# A nanobody against Murdochiella NAD(P)H-dependent oxidoreductase subunit E

The nanobody covers a mostly helical surface of NAD(P)H-dependent oxidoreductase subunit E from Murdochiella, where an aromatic patch adjoins a run of acidic and amide side chains.

Target sequence, possibly a single domain: MKVKICTGTRCVFYGADNILDNVTDLKESLYEYPSVPEGADFEIELCSCDGTCKTSEKRIAPVVTIDGEKMTKATSPQVMERILDGLQEEE

Starting binder: EVQLQASGGGFVQPGGSLRLSCAASGATSPDDRMGWFRQAPGKEREFVSAITSRYGERHYYADSVKGRFTISRDNSKNTVYLQMNSLRAEDTATYYCAWARLSYYDGPYEYWGQGTQVTVSS

Numbering is sequential along each chain rather than by an antibody scheme. All structures and binding effects are computed, not measured. Each step substitutes binder residues in the current lead, the best design so far.

## Step 1: p.Arg33Trp and p.Thr52Arg

With p.Arg33Trp and p.Thr52Arg in place, the binder is predicted to underperform the starting design. Arg33 in CDR1 forms a salt bridge with target Asp17, and Thr52 in CDR2 hydrogen-bonds to target Asp21. Tryptophan lacks the charge and arginine may crowd the threonine's site, but the variant has no reliable pose to check.

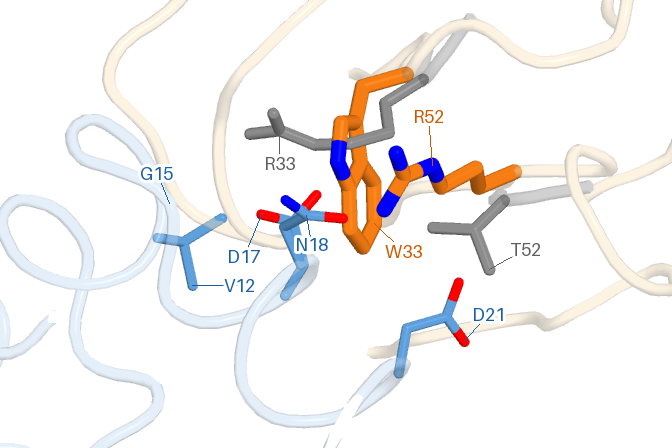
Substitutions p.Arg33Trp and p.Thr52Arg, overlaid on the earlier pose near target Asp17 and Asp21, with old side chains gray, new ones orange and target residues blue. These views use one predicted model apiece and draw its polar contacts as dashes; some don't hold up in repeat predictions, and the text doesn't count them.

## Step 2: p.Thr52Tyr and p.Pro108Ile

Once p.Thr52Tyr and p.Pro108Ile are introduced, predicted binding becomes far weaker. Tyrosine may be too large beside target Asp21, while isoleucine replaces a rigid CDR3 proline resting on target Phe13 and Tyr14. No dependable pose emerges, and either substitution could be responsible.

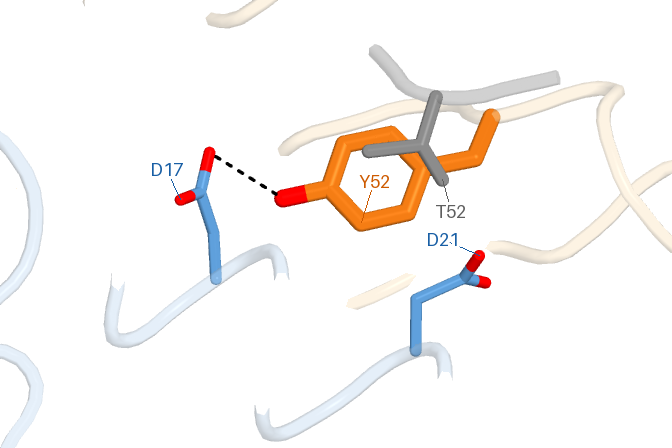
Substitution p.Thr52Tyr beside target Asp17 and Asp21.

## Step 3: p.Asp106Gly

The prediction for p.Asp106Gly is affinity-enhancing, and it enters the current lead. Asp106 in CDR3 hydrogen-bonds to target Asn18 and Ser76, whereas glycine only grazes Asn18. Binder Thr52 and Tyr60 gain packing against target Asp17, although binder Tyr55 loses contacts. Shedding a partly buried charge near an acidic surface may outweigh the lost bonds.

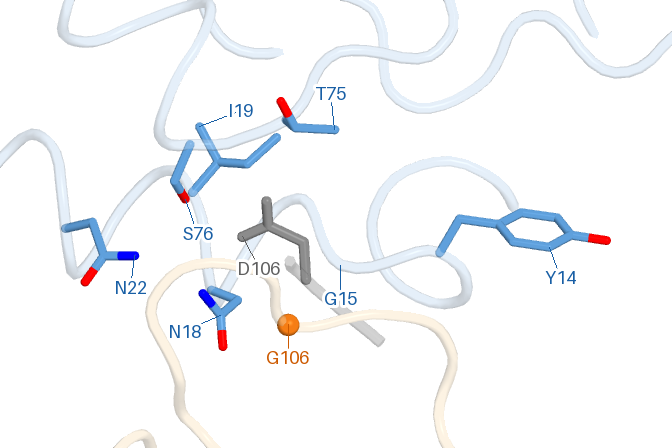
Substitution p.Asp106Gly near target Asn18, Thr75 and Ser76.

## Step 4: p.Arg33Gln and p.Arg101Asp

With p.Arg33Gln and p.Arg101Asp, the binder is expected to fall far behind the current lead. Glutamine cannot keep the salt bridge to target Asp17, and CDR3 Arg101, which only brushes target Asn18, reverses charge. Both changes plausibly suit an acidic target poorly, though the pose is too uncertain to tell.

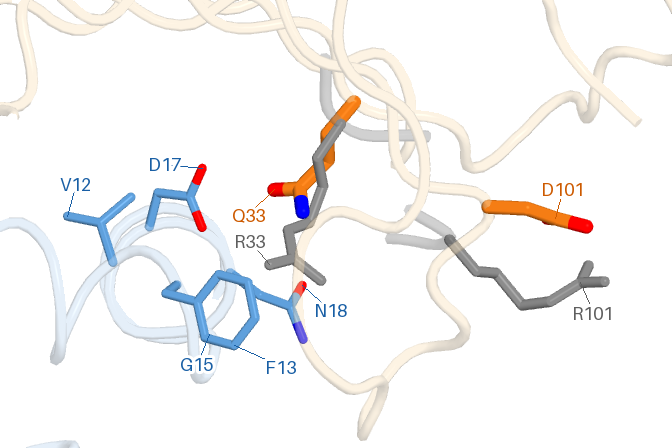
Substitutions p.Arg33Gln and p.Arg101Asp near target Asp17 and Asn18.

## Step 5: p.Pro108Met

Once p.Pro108Met is introduced, predicted binding is neither tighter nor weaker, and proline stays. Methionine, also nonpolar, covers the same target rings, Phe13 and Tyr14.

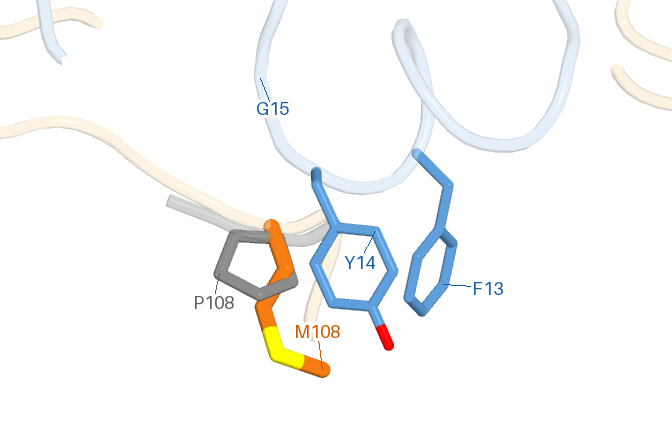
Substitution p.Pro108Met beside target Phe13 and Tyr14.

## Step 6: p.Ser103Asn and p.Pro108Phe

Together, p.Ser103Asn and p.Pro108Phe are predicted to reduce affinity. The backbone of CDR3 Ser103 hydrogen-bonds to target Asn18 and Asn22, but asparagine keeps only the Asn18 bond. Phe108 retains target Tyr14 and loses Phe13. Either larger residue may unsettle the loop.

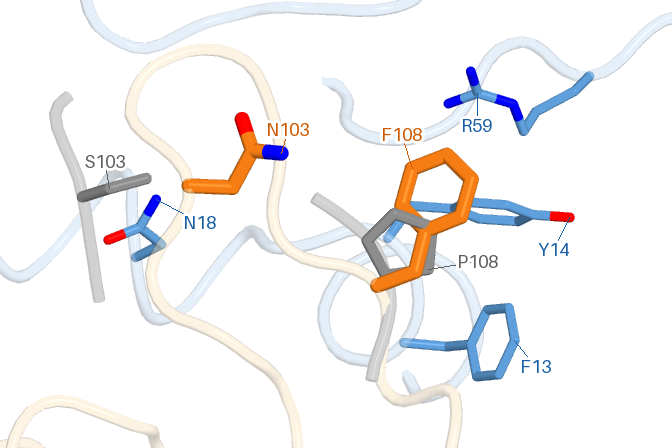
Substitutions p.Ser103Asn and p.Pro108Phe near target Phe13, Tyr14 and Asn18.

## Step 7: p.Ser103Gly

With p.Ser103Gly in place, the modelled binder roughly matches the current lead, which keeps serine. The bonds to target Asn18 and Asn22 come from the backbone, so glycine preserves them.

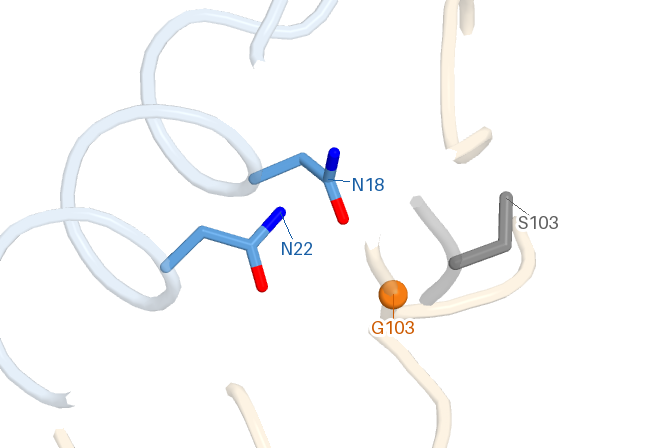
Substitution p.Ser103Gly beside target Asn18 and Asn22.

## Step 8: p.Arg58Thr

Once p.Arg58Thr is introduced, the binder becomes weaker in the prediction. Arg58 in CDR2 forms salt bridges with target Asp21 and Glu28 and lies against Thr24. Short, neutral threonine makes no lasting contact, and binder Thr52 also loses Asp21. Reach and positive charge both seem to matter.

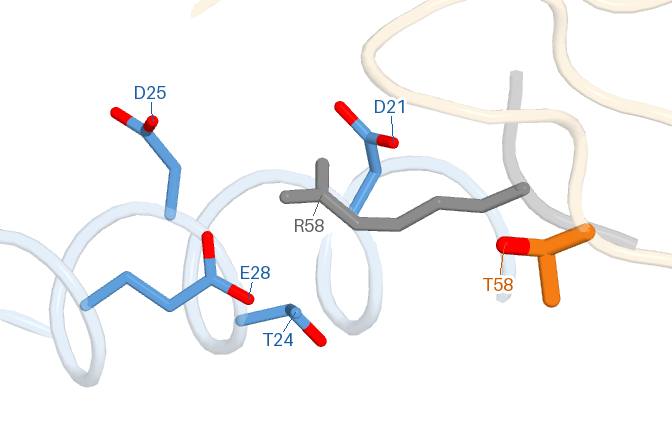
Substitution p.Arg58Thr near target Asp21, Thr24 and Glu28.

## Step 9: p.Leu102Phe and p.Tyr109Trp

The computed effect of p.Leu102Phe with p.Tyr109Trp, both in CDR3, is affinity-reducing. Phe102 keeps leucine's contact with target Asn18 but trades Asp21 for Asn22. Trp109 retains the backbone pairing with target Phe13 and bonds to the Val12 backbone, yet loses tyrosine's hydrogen bond to Asp17. The costs cannot be separated.

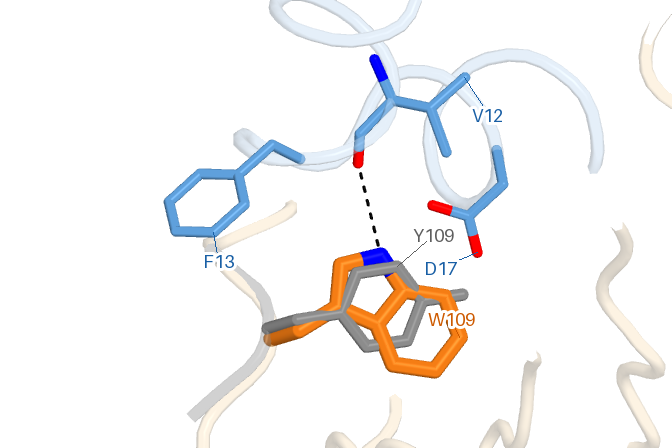
Substitution p.Tyr109Trp beside target Val12, Phe13 and Asp17.

## Step 10: p.Tyr55Asn and p.Tyr104Leu

With p.Tyr55Asn and p.Tyr104Leu in place, the binder is predicted to outbind the current lead, and both carry forward. Neither residue at CDR2 position 55 holds a steady contact, and CDR3 Leu104 rests on target Pro77 as tyrosine does. The contacts do not explain the gain.

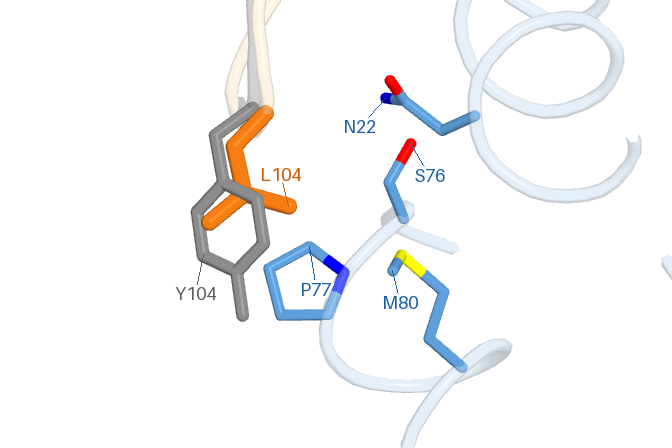
Substitution p.Tyr104Leu near target Ser76, Pro77 and Met80.

## Step 11: p.Tyr109Asp

Once p.Tyr109Asp is introduced, expected binding is far weaker. Tyr109 packs against target Val12, Phe13 and Asp17, hydrogen-bonding to the last two. Aspartate keeps none of this, and the binder adopts a different pose. Losing the ring and bringing a negative charge toward Asp17 probably removes an anchor.

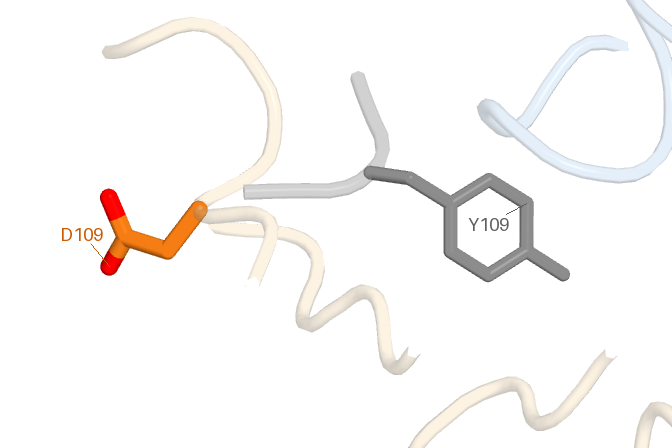
Substitution p.Tyr109Asp, with the earlier binder overlaid on the new pose and no target residue close enough to draw.

## Step 12: p.Arg101Ser and p.Gly106His

The prediction for p.Arg101Ser with p.Gly106His is strongly affinity-reducing. Ser101 loses arginine's faint contact with target Asn18, and His106 merely skims that residue, without glycine's backbone hydrogen bond. Lost charge or added bulk could each contribute.

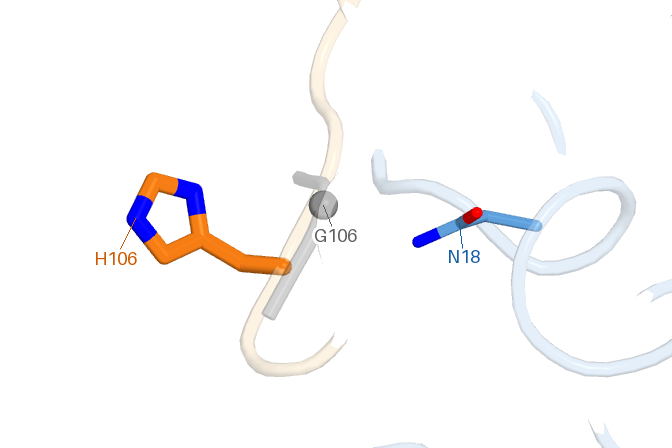
Substitution p.Gly106His beside target Asn18.

## Step 13: p.Arg54Gly and p.Leu104Arg

With p.Arg54Gly and p.Leu104Arg, the modelled binder outperforms the current lead and replaces it. Glycine in CDR2 gives up a salt bridge to target Asp21 and a hydrogen bond to Asn22, while Arg104 keeps the packing on target Pro77. Binder Asn55 and Arg58 now both engage target Asp25, which may compensate, though neither substitution is isolated.

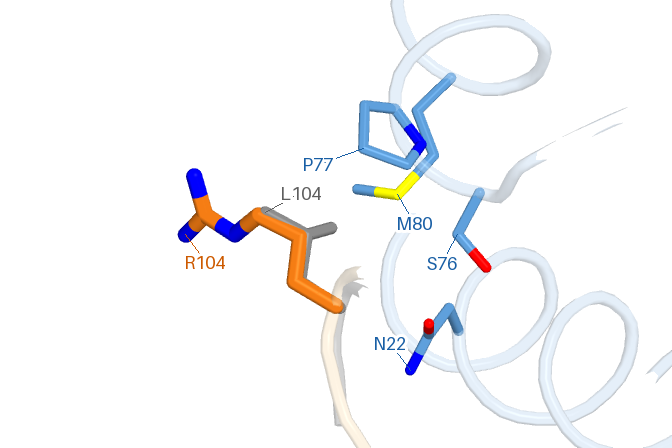
Substitution p.Leu104Arg near target Ser76, Pro77 and Met80.

## Step 14: p.Gly106Ala

Once p.Gly106Ala is introduced, predicted binding weakens. Both residues only graze target Asn18 here, but binder Arg104 leaves target Pro77 and binder Arg58 loses packing on target Asp21. As aspartate also trails glycine, the loop may need a shape that side chains hinder.

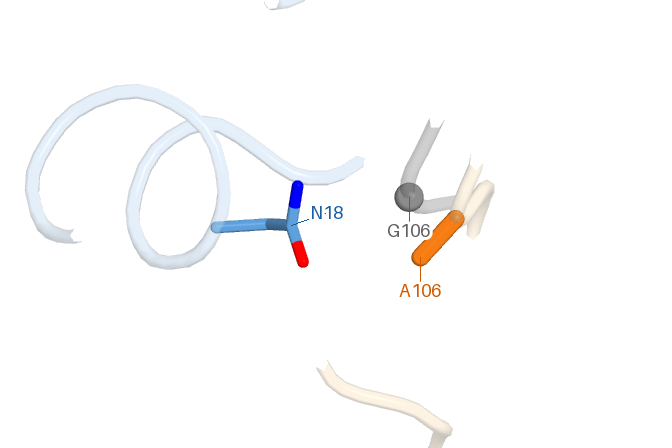
Substitution p.Gly106Ala beside target Asn18.

## Step 15: p.Leu102Ser and p.Arg104Leu

Together, p.Leu102Ser and p.Arg104Leu are computed to reduce affinity sharply. Leu102 packs against target Asn18 and Asp21, whereas little serine scarcely reaches Asn18. Leu104 still meets target Pro77, so lost packing at 102 is the likelier cause, though untested alone.

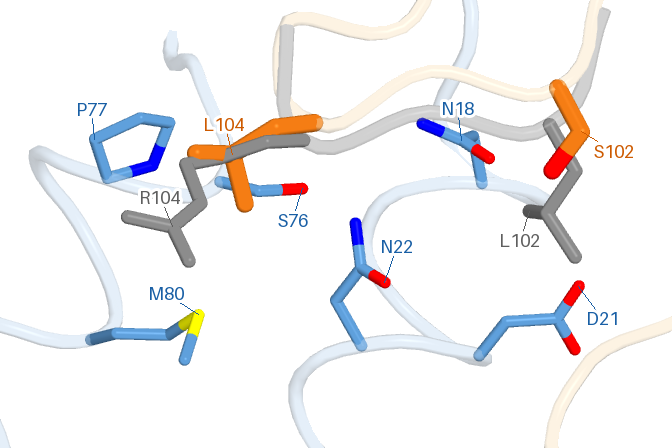
Substitutions p.Leu102Ser and p.Arg104Leu near target Asn18, Asp21 and Pro77.

## Step 16: p.Pro108Met

With p.Pro108Met in this background, the binder is predicted to underperform the current lead. Methionine still covers target Phe13 and Tyr14, but binder Asn55 loses its bond to target Asp25, and binder Arg33 and Arg58 lose packing. A substitution that is neutral in step 5 thus seems to depend on its context.

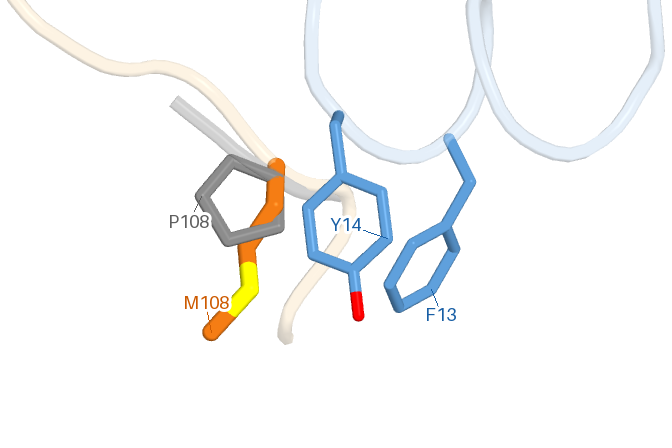
Substitution p.Pro108Met beside target Phe13 and Tyr14.

## Step 17: p.Ser103Gly and p.Pro108Met

Once p.Ser103Gly and p.Pro108Met are combined, predicted binding becomes far weaker. Their contacts with target Asn18, Phe13 and Tyr14 persist, but binder Arg58 loses its bond to the target Asp21 backbone. The drop exceeds that for methionine alone, perhaps because adding glycine while removing proline leaves CDR3 too flexible.

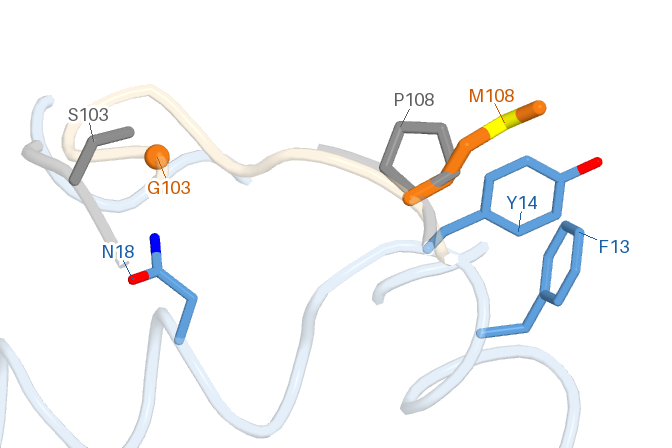
Substitutions p.Ser103Gly and p.Pro108Met near target Phe13, Tyr14 and Asn18.

## The final design and what the target favors

The best design comes from step 13 and carries p.Arg54Gly, p.Tyr55Asn, p.Tyr104Arg and p.Asp106Gly. It is predicted to bind far better than the start, with moderate confidence in the interface.

Final binder: EVQLQASGGGFVQPGGSLRLSCAASGATSPDDRMGWFRQAPGKEREFVSAITSGNGERHYYADSVKGRFTISRDNSKNTVYLQMNSLRAEDTATYYCAWARLSRYGGPYEYWGQGTQVTVSS

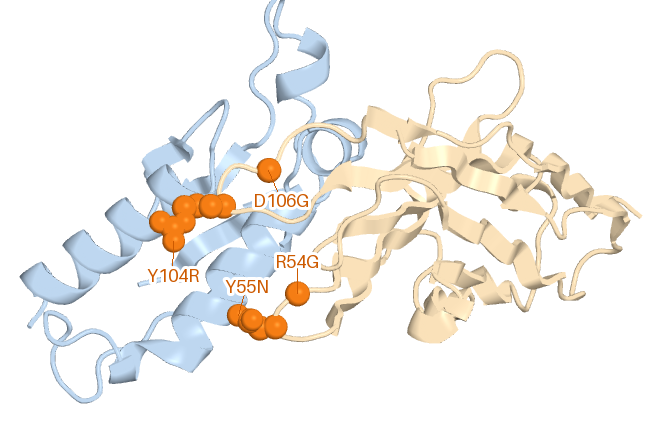
The final complex, with the target pale blue, the binder pale orange and side chains that differ from the start as orange spheres.

The predictions favor two anchors, each supported by a single substitution: binder Tyr109, with its ring on target Val12 and Phe13 and a hydrogen bond to Asp17, and the long, positive binder Arg58 across target Asp21, Asp25 and Glu28. Framework Phe37, Phe47 and Trp112 cover the target patch from Thr9 to Phe13 but are never varied.

In CDR3, the predictions favor glycine at 106 and rigid proline at 108, while position 104 reaches target Pro77 with tyrosine, leucine or arginine. Paired substitutions suggest, less firmly, keeping arginine at 33 and 101, small polar residues at 52 and 103, and leucine at 102. They argue against acidic residues facing this acidic surface, a side chain at 106, and assuming that individually neutral substitutions stay neutral in a new lead.